# Design review: a minibinder for a peptidase S24/S26A/S26B/S26C domain-containing protein from Eubacteriales

Target sequence: MRYQLKEFEAVIQEVLDSGGEFQLYPRGSSMLPLIREGRDWVMLVQKGKTLHPNDIVLYHRKDGSFVLHRIVKVRSDGYVLCGDNQVQLETGIQDHQIIALVKGIGRKGRQVSNQSLWLRLYEWIWCCLPFRKLYFRILGHRYPKSF

Starting binder: DKEKYKYAVELANETLNLLLNADESTTIDSIKEKAKKAFDRLLPKASPEQAKELKKFYKLIMEALEAIKAKQ

Modelled complex:
């Protein structure tokens, strides 16, 4: 991302406070396979009082960068986030850092609801971090090690 | 009352995506020009109430773009 968006955050917040929705065209590969740069966009809405595991959120880091990742766990010390194409957890994300919630995913002028059966199945299988870590471990151990 | 913000939100959304998709050849001034063209395109479509919010957001967007430019 060429420009830091901290100064634009007020505009984003005013849109969300007015009940508006943002269409964001994400960049990068961290949300693969679900969200692909150049193919997909996401609909961002005002977050509610309560965020849950599997919610996808836009948040800012301390360095001012904006990130789009999935909530893996809600803890007393903050949210735990991870991209769908990653295994490294980001911990300690506070509620004030979370700007918006993904309501749905758009593709070729259509919007896929976050309530669709496909997304629920995807969440059940791929977004289970122990399964994803095991899958990547199997890829690295495709054949038995020899002594 | 979500309808009164329709064009203001469209302008903000278009400007945000210009910022996100900026490359080495994209200047803040070019984004400001595109935001002005979008504003000029949307304003005639707006009711008086919609125009009020669109003008408010346009001012906020331009202030934000100037702040981004000043940090370069």
């Amino acid at each position: 991302m060429r420009y830091q968006l901290k100064e634009f955050e007020a505009v984003i917040q005013e849109v969300l406070d007015s009940g508006g929705e943002f269409q964001l065209y994400p960049r990068g590969s961290s949300m693969l396979p679900l969200i692909r740069e150049g193919r997909d966009w996401v609909m961002l809405v005002q977050k509610g009082k309560t965020l849950h595991p599997n919610d996808i959120v836009l948040y800012h880091r301390k360095d001012g960068s904006f990130v789009l990742h999935r909530i893996v766990k809600v803890r007393s010390d903050g949210y735990v986030l991870c991209g769908d194409n990653q295994v490294q957890l980001e911990t300690g994300i506070q509620d004030h850092q979370i700007i918006a919630l993904v309501k749905g995913i758009g593709r070729k002028g259509r919007q896929v609801s976050n309530q669709s059966l496909w997304l629920r199945l995807y969440e059940w299988i791929w977004c289970c971090l122990p399964f994803r870590k095991l899958y990547f471990r199997i890829l690295g151990h495709r054949y038995p090690k020899s002594f | 009352d979500k309808e009164k913000y329709k064009y203001a939100v469209e302008l903000a959304n278009e400007t945000l995506n210009l910022l996100l998709n900026a490359d080495e050849s994209t200047t803040i001034d070019s984004i400001k020009e595109k935001a002005k063209k979008a504003f000029d395109r949307l304003l005639p479509k707006a009711s008086p109430e919609q125009a009020k919010e669109l003008k408010k957001f346009y001012k906020l967007i331009m202030e934000a773009l100037e702040a981004i430019k000043a940090k370069q």

All structures and binding effects described here were predicted, and none of the binders was made or tested.

## 1. L60Q

The replacement L60Q, in the binder's third helix, had a neutral predicted effect. Leu60 had packed against target Glu14, and the glutamine hydrogen-bonded to it instead, while binder Asn17 lost its packing on target Tyr25. The starting design remained the template, the best design so far.

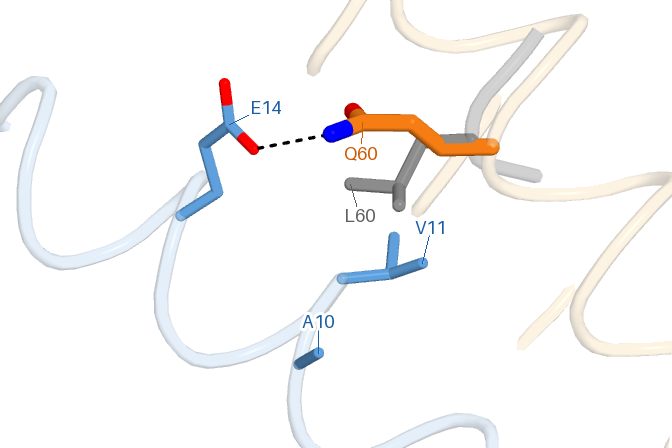
L60Q near target Ala10, Val11 and Glu14, with the old side chain in gray, the new one in orange and target residues in blue. Each close-up shows one of several predicted models, with close polar atoms joined by dashes; the text counts only contacts that most of the models share.

## 2. I68Y

I68Y, late in helix 3, was strongly disfavored by the calculation. Ile68 had rested against target Tyr3 and Glu7, but with tyrosine there the complex could not be modelled reliably. The larger, rigid ring may not have fitted between those residues, and isoleucine was kept.

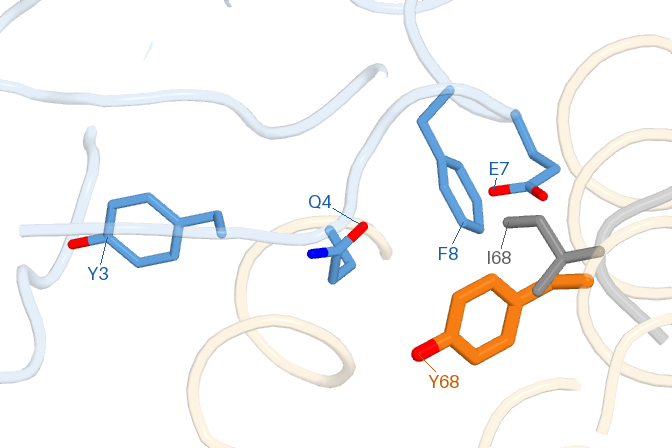
I68Y with target Tyr3, Gln4, Glu7 and Phe8.

## 3. K56R

With K56R in helix 3, the binder outperformed the template in silico. Lysine and arginine both formed a salt bridge with target Glu14, but arginine's flat guanidinium group may have paired better with the carboxylate. Elsewhere, binder Ile28 gained a backbone hydrogen bond to target Tyr3, binder Leu20 lost one to target Arg27, and binder Ile68 stopped packing on target Glu7. This variant became the template.

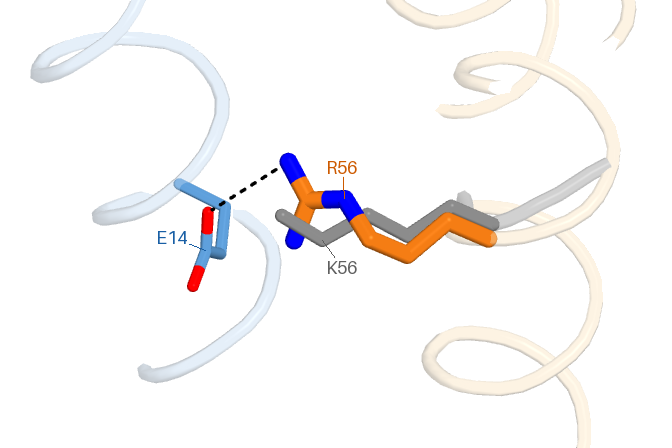
K56R beside target Glu14.

## 4. L20V

The predicted effect of L20V, near the end of helix 1, was positive. Leucine had lain against target Leu5 and Leu24, whereas valine met Met1 and Leu24. Binder Leu16 also exchanged its contact with target Ile12 for one with Leu24. The shorter side chain, still hydrophobic, perhaps let the helix settle more comfortably on this nonpolar patch. Val20 joined Arg56 in the template.

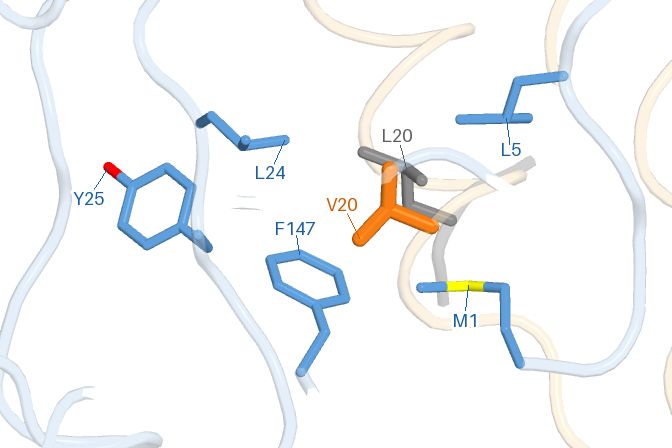
L20V among target Met1, Leu5, Leu24, Tyr25 and Phe147.

## 5. A64L

A64L, in helix 3, underperformed badly in silico and was dropped. Ala64 had sat against target Phe8, and the leucine variant had no dependable binding arrangement. Alanine lets a helix approach an aromatic ring closely, so the extra bulk probably held the surfaces apart.

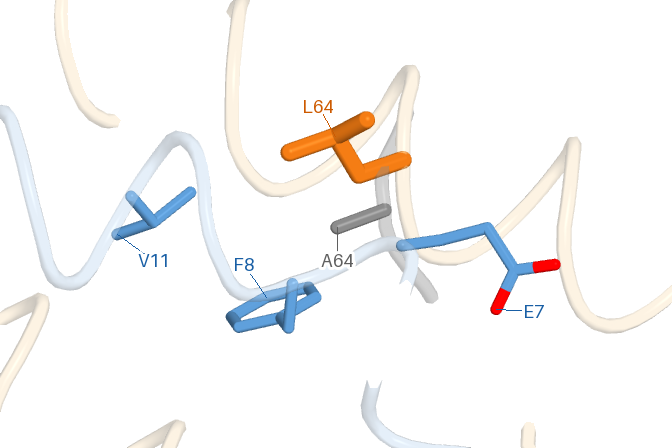
A64L facing target Glu7, Phe8 and Val11.

## 6. I28M

The calculation was indifferent to I28M, at the start of helix 2. Both residues packed on target Tyr3 and made a backbone hydrogen bond to it, suggesting that either a branched or a flexible hydrophobic side chain could serve. The template kept isoleucine.

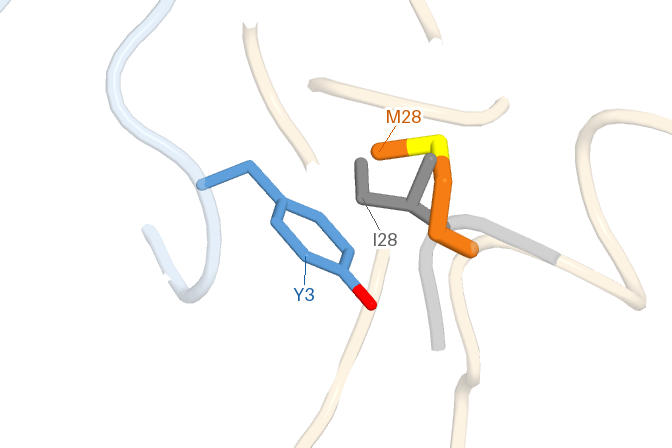
I28M next to target Tyr3.

## 7. N21Q

N21Q, at the end of helix 1, was favored by the calculation. Asn21 had packed on target Arg27. Glutamine preserved that contact and added a hydrogen bond to the backbone of target Tyr25, plausibly because its extra methylene brought the amide within reach. The replacement was carried forward with Val20 and Arg56.

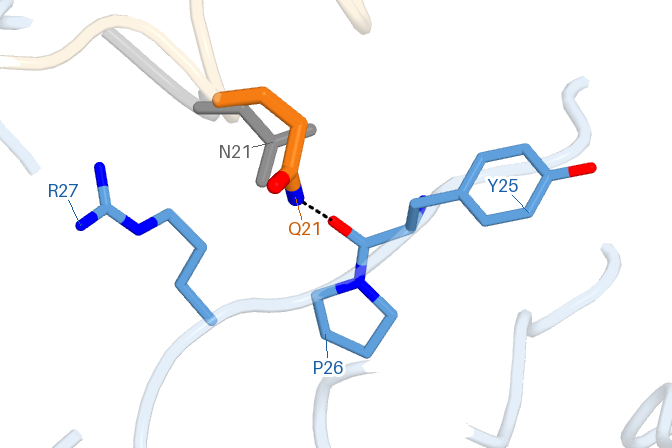
N21Q alongside target Tyr25, Pro26 and Arg27.

## 8. I61Y

For I61Y, in helix 3, the predicted effect was strongly negative. Isoleucine had made hydrophobic contact with target Phe8 and Val11, and no trustworthy complex emerged with tyrosine. A long ring with a polar tip was probably a poor match for this nonpolar site, and Ile61 stayed.

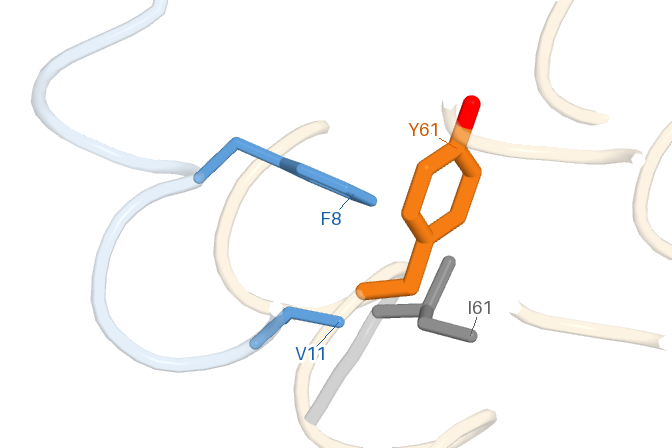
I61Y laid onto the earlier design's pose, with target Phe8 and Val11.

## 9. F57R

The helix 3 replacement F57R underperformed the template in silico. Phe57 had covered target Glu14 and Val15. Arginine still packed on Glu14 and formed a salt bridge with it, but no longer touched Val15, and binder Leu60 lost its own packing on Glu14. With binder Arg56 already paired to that glutamate, the added charge apparently did not repay the lost packing. The template was unchanged.

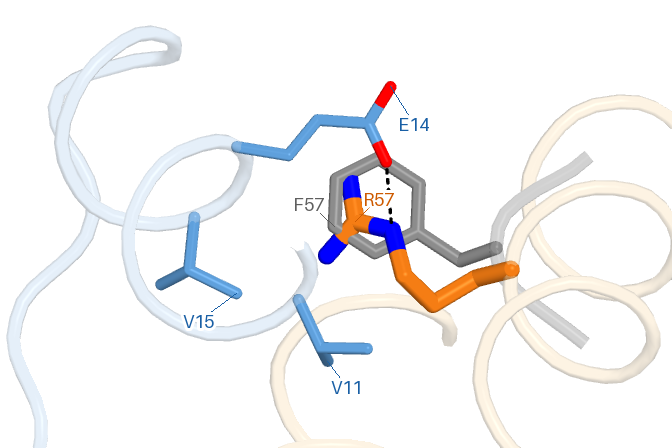
F57R near target Val11, Glu14 and Val15.

## 10. Q72L

Q72L, at the binder's C-terminus, was neither favored nor disfavored by the calculation. Leucine leaned on target Tyr3 as glutamine had, and binder Ile31 also came into contact with that residue. A more hydrophobic terminus brought no evident advantage, so the replacement was not retained.

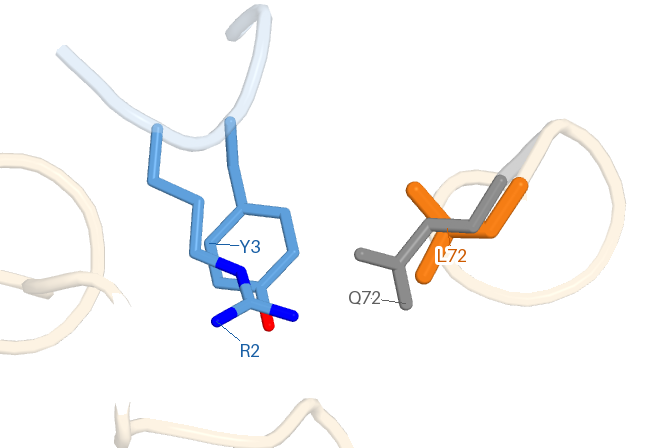
Q72L with target Arg2 and Tyr3.

## 11. L19Y

L19Y, in helix 1, had a negative predicted effect. Leu19 had nestled against target Tyr3, Leu5 and Phe8. Tyrosine lost Tyr3, kept the other contacts and hydrogen-bonded to the backbone of target Gln4.

The changes spread along the helix. Binder Asn13 gained a hydrogen bond to the backbone of target Glu21, and binder Val20 and Gln21 picked up target Tyr3 and Tyr25, respectively. However, binder Ala12, Thr15 and Leu16 lost their respective packing on target Phe22, Phe8 and Leu24. The ring seemed to have shifted the helix, costing more in packing than the new contacts returned. Leucine was kept.

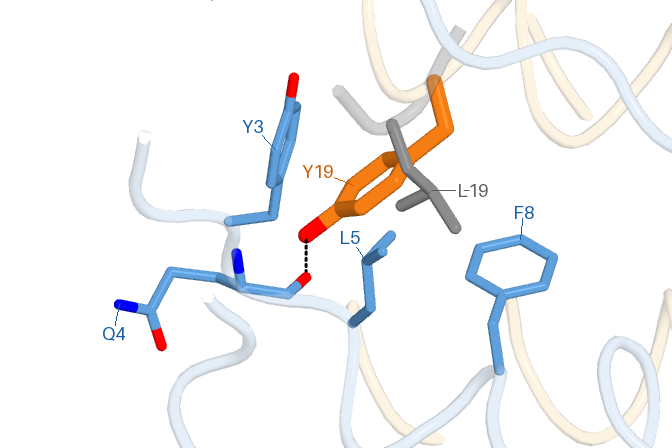
L19Y among target Tyr3, Gln4, Leu5 and Phe8.

## 12. F57Y

F57Y performed about as well as the template in silico and was not adopted. Tyrosine maintained phenylalanine's packing on target Glu14 and Val15 and added a hydrogen bond to the Glu14 backbone. Together with step 9, this suggested that covering Val15 mattered more at this helix 3 position than an extra polar contact.

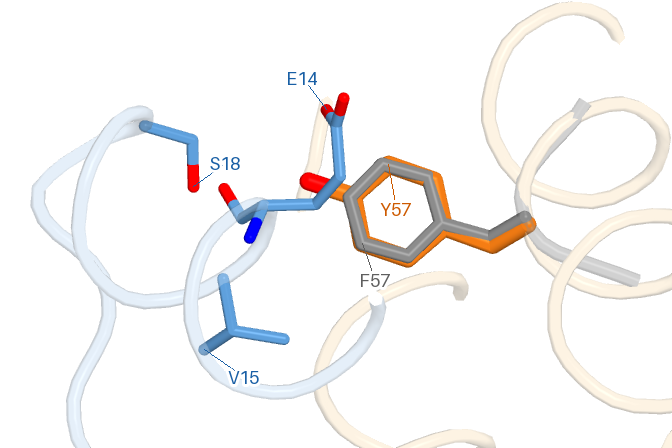
F57Y beside target Glu14, Val15 and Ser18.

## 13. T26M

The predicted effect of T26M, in the loop between helices 1 and 2, was negligible. Both residues hydrogen-bonded to target Arg2 and Tyr3 through their own backbone, which probably explained the tolerance for a different side chain. Binder Ile31 again touched target Tyr3, and the template kept threonine.

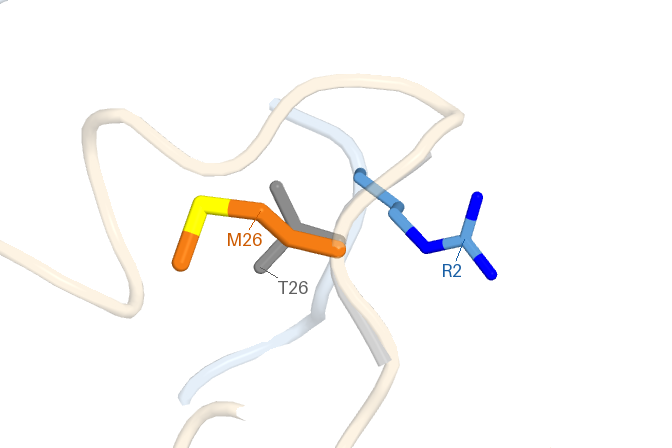
T26M next to target Arg2.

## 14. T27M

In the same loop, T27M left the binder level with the template in silico. Threonine had only grazed target Tyr3, and methionine merely brushed Arg2 and Tyr3. Binder Ile31 gained packing on Tyr3 here too, without apparent benefit. The replacement was set aside.

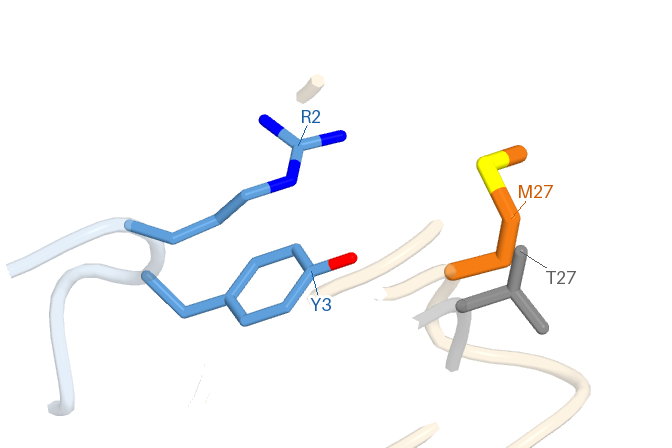
T27M near target Arg2 and Tyr3.

## 15. K71Q

The calculation showed no clear preference on K71Q, at the end of helix 3. The lysine's salt bridge with target Glu7 gave way to a hydrogen bond and packing with the same residue. A neutral polar partner thus seemed sufficient, although Lys71 stayed in the template.

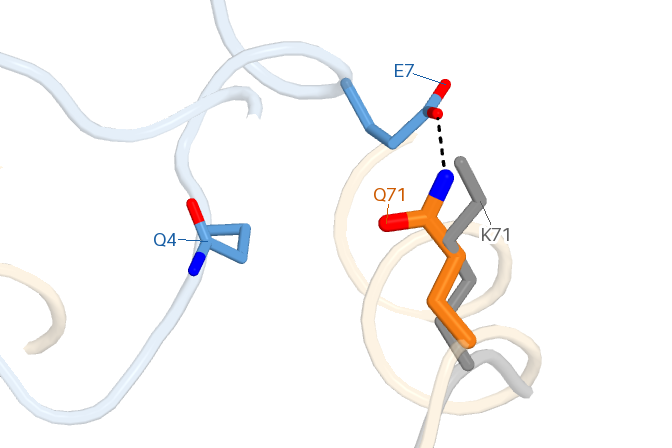
K71Q with target Gln4 and Glu7.

## 16. T15L

T15L, in helix 1, was heavily disfavored by the calculation and was not kept. Thr15 had packed on target Phe8, and with leucine the binder could not be placed with any certainty. As in steps 5 and 8, enlarging a side chain that faced Phe8 probably overcrowded a close fit.

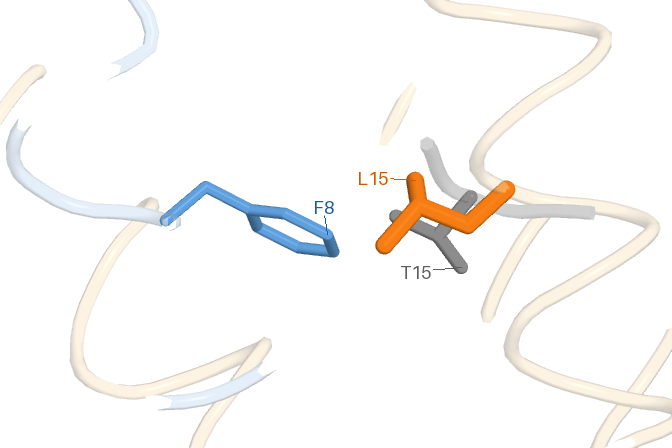
T15L laid onto the earlier design's pose, with target Phe8.

## 17. S25A

S25A, in the loop after helix 1, had essentially no predicted effect, and the template stood. Neither serine nor alanine made a lasting contact with the target. Binder Ile31 met target Tyr3, as it had in several other neutral steps, so that contact appeared to matter little.

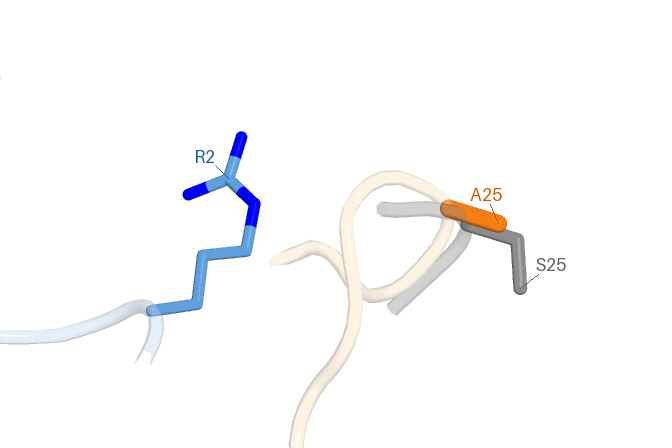
S25A in the vicinity of target Arg2.

## The final design and what the target wants

The best design combined L20V, N21Q and K56R. It far outperformed the starting binder in silico, and its interface was predicted with confidence.

Final binder: DKEKYKYAVELANETLNLLVQADESTTIDSIKEKAKKAFDRLLPKASPEQAKELKRFYKLIMEALEAIKAKQ

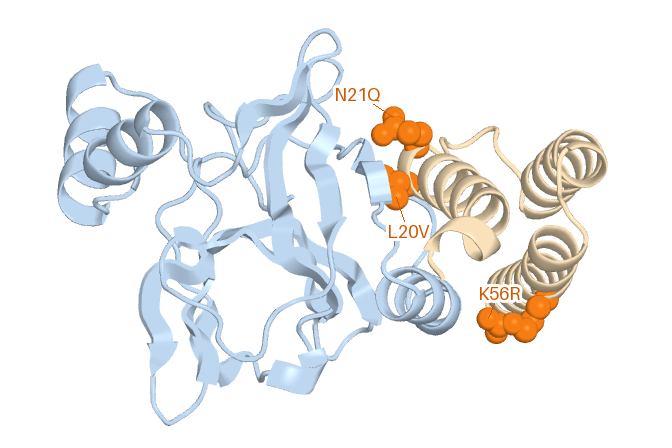
The whole final complex, with the target in pale blue, the binder in pale orange and the side chains that differ from the start as orange spheres.

The predictions favored a closely fitted, mostly hydrophobic core around target Phe8, formed by binder Thr15, Leu16, Leu19, Ile61 and Ala64. They favored keeping positions 15 and 64 small, and positions 19 and 61 aliphatic, as well as Ile68 against target Tyr3. Leucine at 15 or 64 and tyrosine at 19, 61 or 68 were the replacements to avoid.

Around that core, the calculation preferred a compact valine at binder position 20 against target Met1 and Leu24, glutamine at 21 to reach the target's Tyr25 backbone, and arginine at 56 opposite target Glu14. At 57 it favored an aromatic ring over target Val15, either phenylalanine or tyrosine, above arginine. Binder Asn13 and Asn17 hydrogen-bonded to the target's backbone at Gln23 and Tyr25, though neither was varied.

Binder positions 26 and 28 held the target's N-terminal segment with backbone hydrogen bonds and accepted methionine, while 25, 27, 60, 71 and 72 each tolerated the replacement tried. Overall, the predictions favored modest adjustments that preserved packing, and new polar contacts did not compensate when that packing was lost.